Engineer: The target is an Lrp/AsnC family transcriptional regulator.

Target sequence: MAEDKTSELTDFETGLLGWLCENNFHTEPWSTQKAAKQFKVKEEDIYEAVAALTRKVPQRIQVFYKNGALHIAAD

Starting nanobody, numbered sequentially along the chain: QVQLQESGGGLVQPGGSLRLSCAASGFKFYLSVLSWVRQAPGEGREWVSYIILFVDQIYYADSVKGRFTIARDNVKNTLYLLMDSLKSDDTAVYYCARHEEGDDDDGDDGTKIVWGQGTQVTVSS

This is the structural model for those sequences.
Amino acid sequence: MAEDKTSELTDFETGLLGWLCENNFHTEPWSTQKAAKQFKVKEEDIYEAVAALTRKVPQRIQVFYKNGALHIAAD
Amino acid sequence: QVQLQESGGGLVQPGGSLRLSCAASGFKFYLSVLSWVRQAPGEGREWVSYIILFVDQIYYADSVKGRFTIARDNVKNTLYLLMDSLKSDDTAVYYCARHEEGDDDDGDDGTKIVWGQGTQVTVSS
Repeated sequence: MAEDKTSELTDFETGLLGWLCENNFHTEPWSTQKAAKQFKVKEEDIYEAVAALTRKVPQRIQVFYKNGALHIAAD
Repeated sequence: QVQLQESGGGLVQPGGSLRLSCAASGFKFYLSVLSWVRQAPGEGREWVSYIILFVDQIYYADSVKGRFTIARDNVKNTLYLLMDSLKSDDTAVYYCARHEEGDDDDGDDGTKIVWGQGTQVTVSS
């Protein structure tokens, strides 16, 4: 279980991924505003971190549009 | 301020092609959810295509799959709709739209949409 692409995450990216795993966003619409408040960052920072997660750990994160709303979820 | 300006509409014959452009400003284009929506005379607005730019995820309505292609240029902050094999049913005003979250500071709304001015596409037999 040595070095994998997960070790390339920043502390912020790691925290965001963990928060996504703890929350049921698979069935609830995503809120960038709530995530930004949770981490005390700008909404742009959340979007950039999600993009980074989809590049670095694509197997851990899903982004999709369903029922008129954006969903961002992780396992 | 968010601005969306469509262009590239016109009159074409059935089977023809057009490329629509949507010049965007006032937001980080590459981090956006954008869409093309059309409205035929006397009808409601009909969803055509979405793109989730920050993950390059694209969706099309069944009525346009295989004929329309959404594309972008992140340097020029421009969204495109490449329309091939046009049919009379495609006649409509085409709008570019940006999907935003509502402001939750005041216990506020859900999704908000910012619309462009529209560009007319007419397919005449």

Analyst: All structures and binding effects here are predicted, not measured.

Engineer: Round 1 is Leu31Ile in the binder's CDR1, where leucine rests against target Glu44 and Tyr47. Which way does it push binding?

Analyst: Nowhere; predicted binding stays put, and the starting design remains the current lead. Isoleucine meets the same residues, so the two similarly sized hydrophobic side chains seem interchangeable.

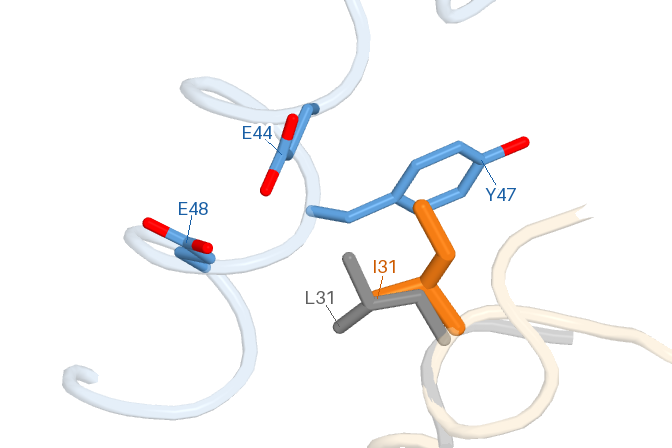
Leu31Ile, with the old side chain gray, the new one orange, and target Glu44, Tyr47 and Glu48 blue. Each close-up shows one of several predicted models, with close polar atoms joined by dashes; a bond that most other predictions lack is treated as absent in the text.

Engineer: In CDR3, the Gly102 backbone hydrogen-bonds to target Gln33. After Gly102Arg, does the nanobody bind more or less avidly?

Analyst: Apparently neither; modelled binding is similar, so glycine stays. Arginine loses that bond and only grazes Gln33, suggesting the bond is dispensable.

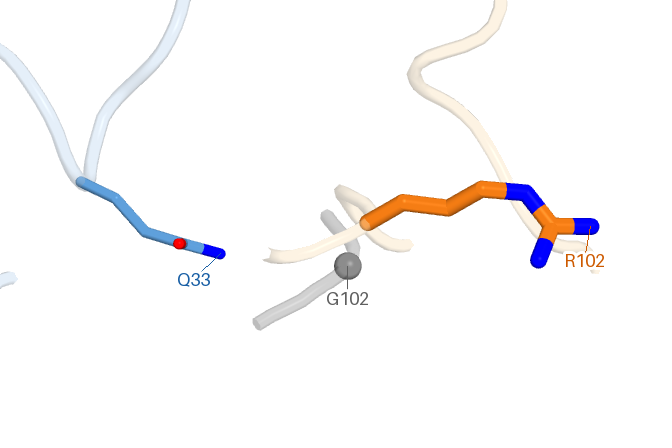
Gly102Arg beside target Gln33.

Engineer: Neighbouring Asp103 just brushes target Gln33. Is Asp103Ser deleterious?

Analyst: No, it is predicted to be neutral, and is not kept. Serine makes no lasting contact, and aspartate probably contributes little in this design.

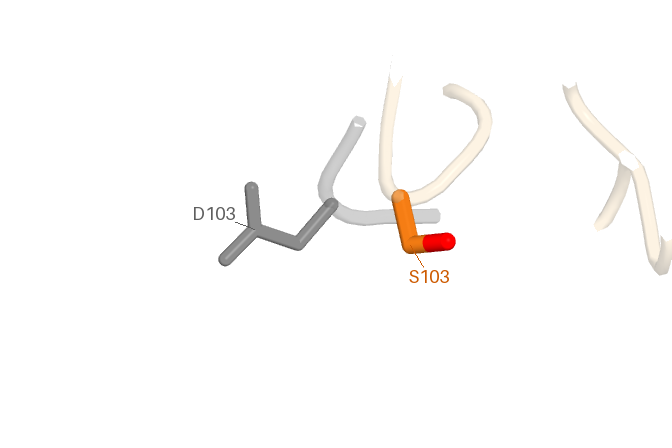
Asp103Ser, with the old binder laid onto the new pose and no target residue near enough to draw.

Engineer: Val33 in CDR1 leans on target Tyr65. Rank Val33Phe against the current lead.

Analyst: The variant is predicted to bind more strongly and becomes the current lead. Phenylalanine reaches both Tyr65 and target Leu70. Its larger ring probably covers this hydrophobic patch better, although binder Ile52 loses contact with target Phe64, and binder His99 loses its hydrogen bond to Tyr65.

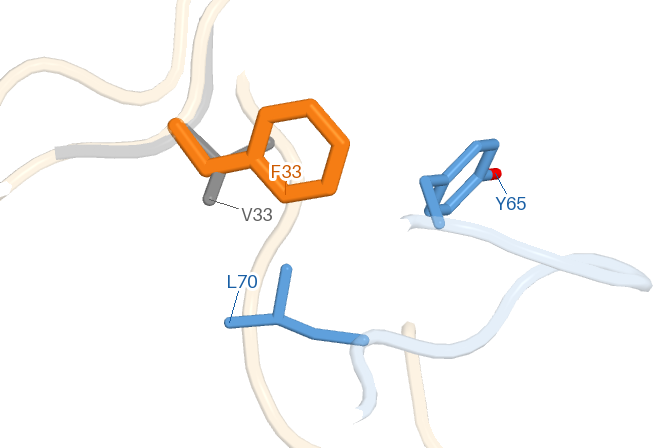
Val33Phe with target Tyr65 and Leu70.

Engineer: Glu101 in CDR3 lies against target Ser31 and Thr32, hydrogen-bonding to the Thr32 side chain and the backbone of Thr32 and Gln33. Characterise the outcome of Glu101Asn.

Analyst: Impaired binding is predicted, so glutamate stays. Asparagine touches target Leu70 but makes none of those bonds. Shorter and uncharged, it likely cannot replace a carboxylate at the start of a helix, where exposed backbone amides favour negative charge.

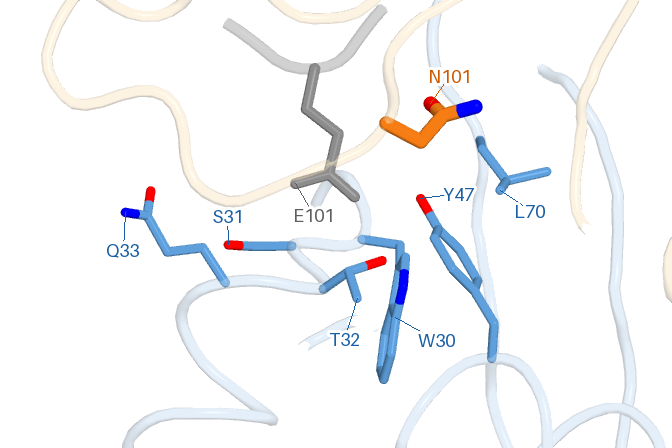
Glu101Asn near target Ser31, Thr32, Gln33 and Leu70.

Engineer: Phe54 in CDR2 nestles against target Tyr47, Val50 and Leu70. Does Phe54Tyr reduce the binder's hold?

Analyst: No, the computed hold is about the same, and phenylalanine stays. Tyrosine keeps Tyr47 and Val50 but loses Leu70, while binder Tyr30 gains a hydrogen bond to target Glu48. The shared aromatic ring presumably does most of the work.

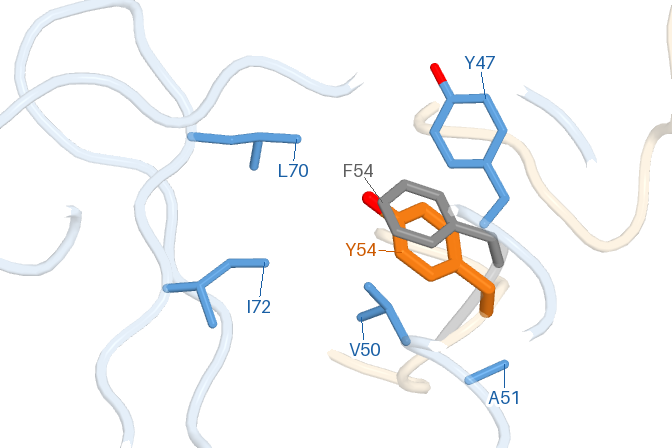
Phe54Tyr among target Tyr47, Val50 and Leu70.

Engineer: Glu101Arg replaces the glutamate bonded to target Thr32 and Gln33. In which direction does binding move?

Analyst: Sharply downward in the prediction, so it is discarded. The binder cannot be placed reliably, leaving its contacts unknown. A bulky positive side chain plausibly suits this helix start even less than asparagine does.

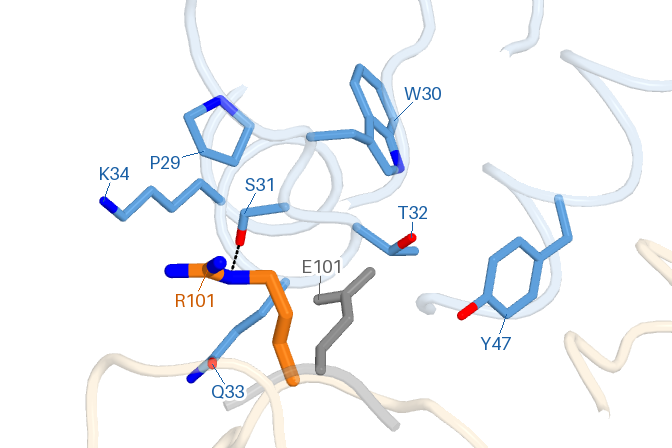
Glu101Arg with target Ser31, Thr32, Gln33 and Lys34.

Engineer: Lys28 in CDR1 forms a salt bridge with target Glu44. After Lys28Tyr, is binding more or less avid?

Analyst: Much less avid, by prediction, so lysine stays. No dependable bound arrangement emerges. Neutral tyrosine cannot form the salt bridge, which may explain the drop, though its bulk could also matter.

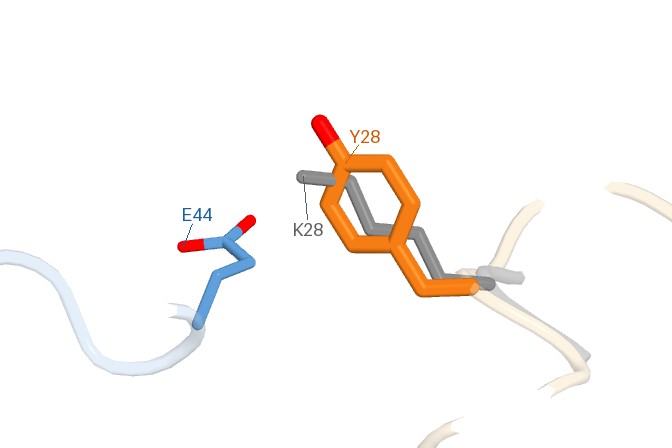
Lys28Tyr beside target Glu44.

Engineer: Phe54Val removes the ring lying against target Tyr47, Val50 and Leu70. Is that deleterious?

Analyst: Yes, it is predicted to be severely deleterious, and is dropped. The binding geometry is too uncertain to assign contacts. Valine is hydrophobic but probably too small to span this surface.

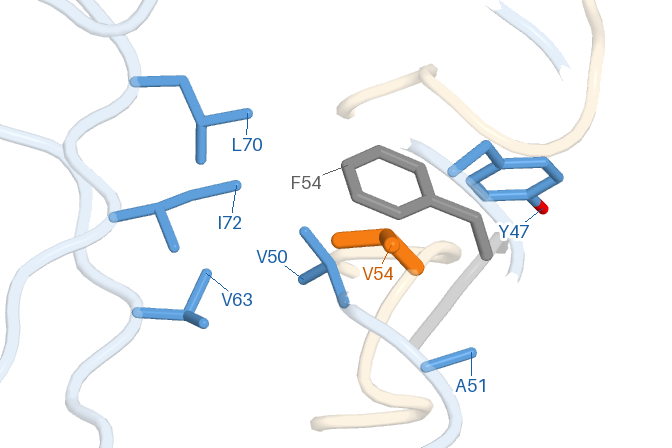
Phe54Val with target Tyr47, Val50, Val63 and Leu70.

Engineer: Phe54Trp puts a double ring on that same patch. Which binds more strongly, the variant or the current lead?

Analyst: The variant appears stronger in the prediction and becomes the current lead. Tryptophan contacts target Tyr47 and Val50 but not Leu70. Its broader face may cover the helix better, though the contacts alone do not explain the gain.

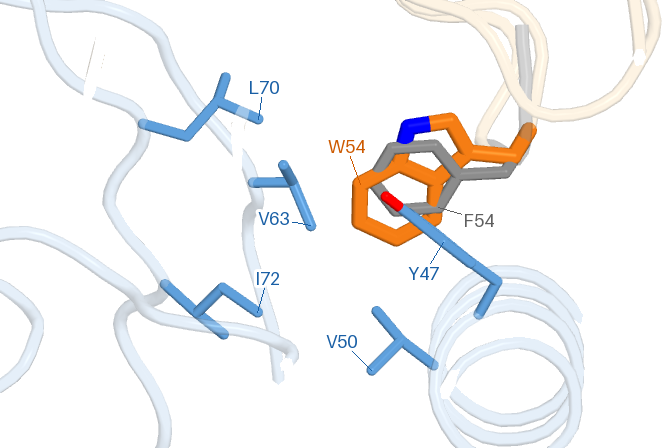
Phe54Trp among target Tyr47, Val50 and Leu70.

Engineer: His99 in CDR3 sits against target Tyr65. Characterise the outcome of His99Leu.

Analyst: Predicted binding is impaired, so histidine stays. Leucine still meets Tyr65, but two hydrogen bonds disappear: binder Tyr30 to target Glu44, and binder Gly102 to target Gln33. Leucine's shape may shift how the loops settle.

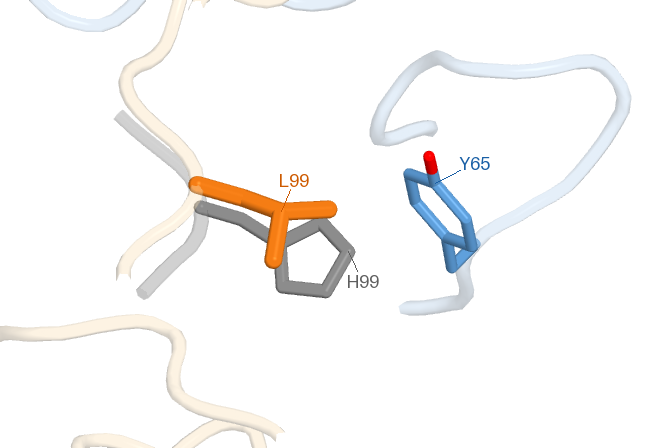
His99Leu beside target Tyr65.

Engineer: Binder Phe33 spans target Tyr65 and Leu70. Does Phe33Thr weaken the hold?

Analyst: Yes, the modelled hold is greatly reduced, and phenylalanine stays. Threonine leaves Tyr65 and only skims Leu70. Hydrogen bonds rearrange elsewhere: binder Tyr59 and His99 gain them, while Gly102 and Thr111 lose them. A small polar side chain likely leaves the hydrophobic patch poorly covered.

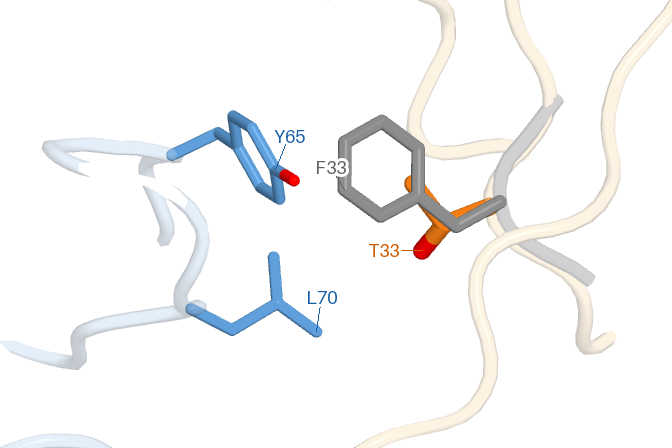
Phe33Thr with target Tyr65 and Leu70.

Engineer: Round 13 combines His99Val, Gly102Val and Gly110Arg in CDR3. His99 touches target Tyr65, the Gly102 backbone bonds to target Gln33, and Gly110 has no stable target partner. Which way does binding go?

Analyst: Upward, by prediction, and all three substitutions enter the current lead. Val99 keeps Tyr65, Val102 has no lasting contact, and Arg110 grazes target Gly68. Binder Glu101 gains contact with target Leu70, binder Asp103 bonds to Gln33, and binder Asp109 meets target Lys34, while binder Ile52 loses Leu70. The loop may be settling more favourably, but no single substitution can take the credit.

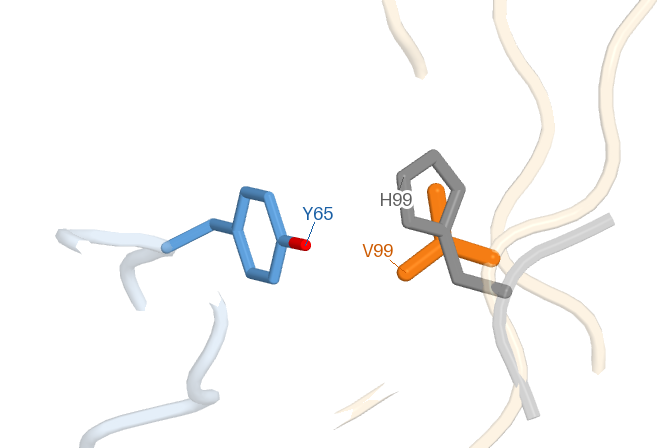
His99Val beside target Tyr65.

Engineer: Binder Trp54 rests on target Tyr47 and Val50. After the reversal Trp54Phe, is binding more or less avid?

Analyst: Less avid, the prediction says, so tryptophan stays. Phenylalanine keeps both contacts and adds target Ile72, while binder Glu101 loses target Leu70. Tryptophan now wins in two backgrounds, suggesting that ring area matters more than how many residues are touched.

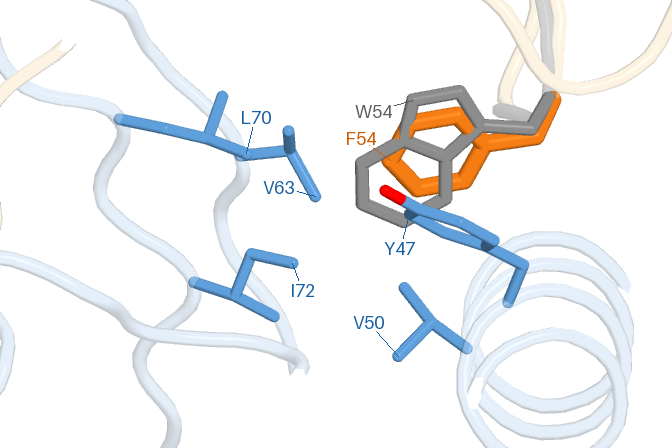
Trp54Phe among target Tyr47, Val50 and Ile72.

Engineer: Round 15 combines Phe33Lys, Val99Ile and Glu101Asp. Phe33 covers target Tyr65 and Leu70, Val99 touches Tyr65, and Glu101 bonds to target Thr32 and Tyr47 while touching Leu70. Is the set deleterious?

Analyst: Yes, predicted binding falls steeply, and the set is discarded. There is no trustworthy placement to inspect. Lysine brings charge to a hydrophobic patch, aspartate shortens the carboxylate's reach, and isoleucine adds bulk; any of these could contribute.

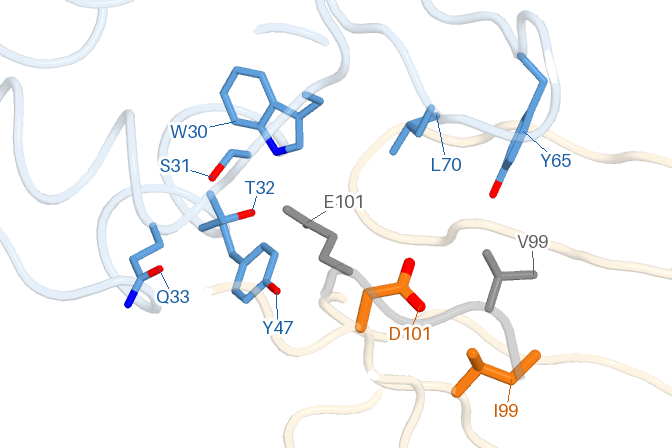
Glu101Asp and Val99Ile with target Thr32, Tyr47, Tyr65 and Leu70.

Engineer: Round 16 combines Leu31Ala in CDR1 with Asp109Leu and Thr111Gln in CDR3. Leu31 touches target Glu44 and Tyr47. Asp109 touches target Ser31 and forms a salt bridge with Lys34. Thr111 hydrogen-bonds to target Tyr65 and the Gly68 backbone. Rank this against the current lead.

Analyst: The current lead is predicted to bind far more strongly, and stays. Ala31 keeps only Tyr47. Leu109 touches target Ser31 and Gln33, without the salt bridge. Gln111 bonds instead to the backbone of target Trp30 and Leu70, and binder Glu101 loses target Tyr47 and Leu70. The new contacts apparently fail to replace the old, but the three effects cannot be separated.

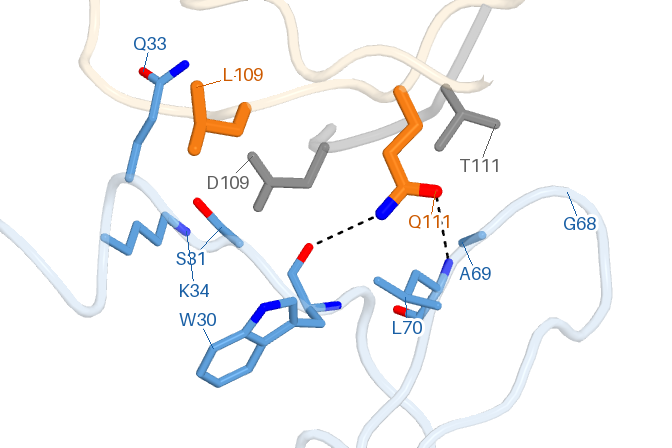
Thr111Gln and Asp109Leu with target Trp30, Ser31, Lys34, Gly68 and Leu70.

Engineer: Which design is best overall?

Analyst: The round 13 design, carrying Val33Phe, Phe54Trp, His99Val, Gly102Val and Gly110Arg. It is predicted to bind far better than the start, with moderate confidence in the modelled interface.

Its sequence: QVQLQESGGGLVQPGGSLRLSCAASGFKFYLSFLSWVRQAPGEGREWVSYIILWVDQIYYADSVKGRFTIARDNVKNTLYLLMDSLKSDDTAVYYCARVEEVDDDDGDDRTKIVWGQGTQVTVSS

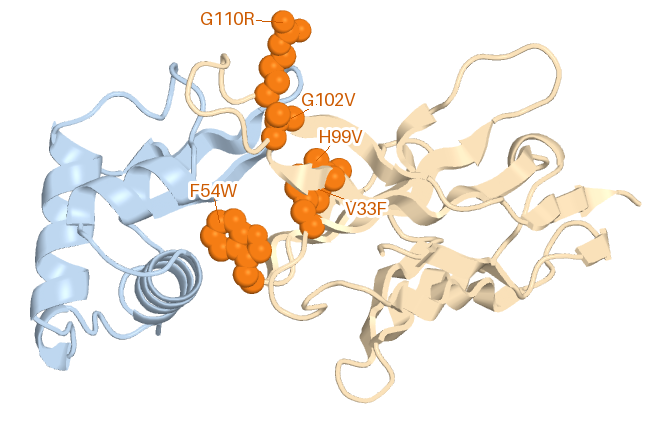
The final complex, with the target pale blue, the binder pale orange, and side chains that differ from the start as orange spheres.

Engineer: What does this target want from a binder?

Analyst: The predictions favour large aromatic side chains at two binder positions: phenylalanine at 33, over target Tyr65 and Leu70, and tryptophan at 54, against target Tyr47 and Val50. They also favour glutamate at 101, bonding to target Thr32 at the helix start, and lysine at 28, opposite target Glu44.

Leucine or isoleucine serves at binder position 31. Support for binder Val99, for Asp109 opposite target Lys34, and for Thr111 beside target Tyr65 and Gly68 is weaker, since it comes from combined substitutions.

The predictions argue against small side chains at 33 or 54, asparagine or arginine at 101, tyrosine at 28, and leucine at 99.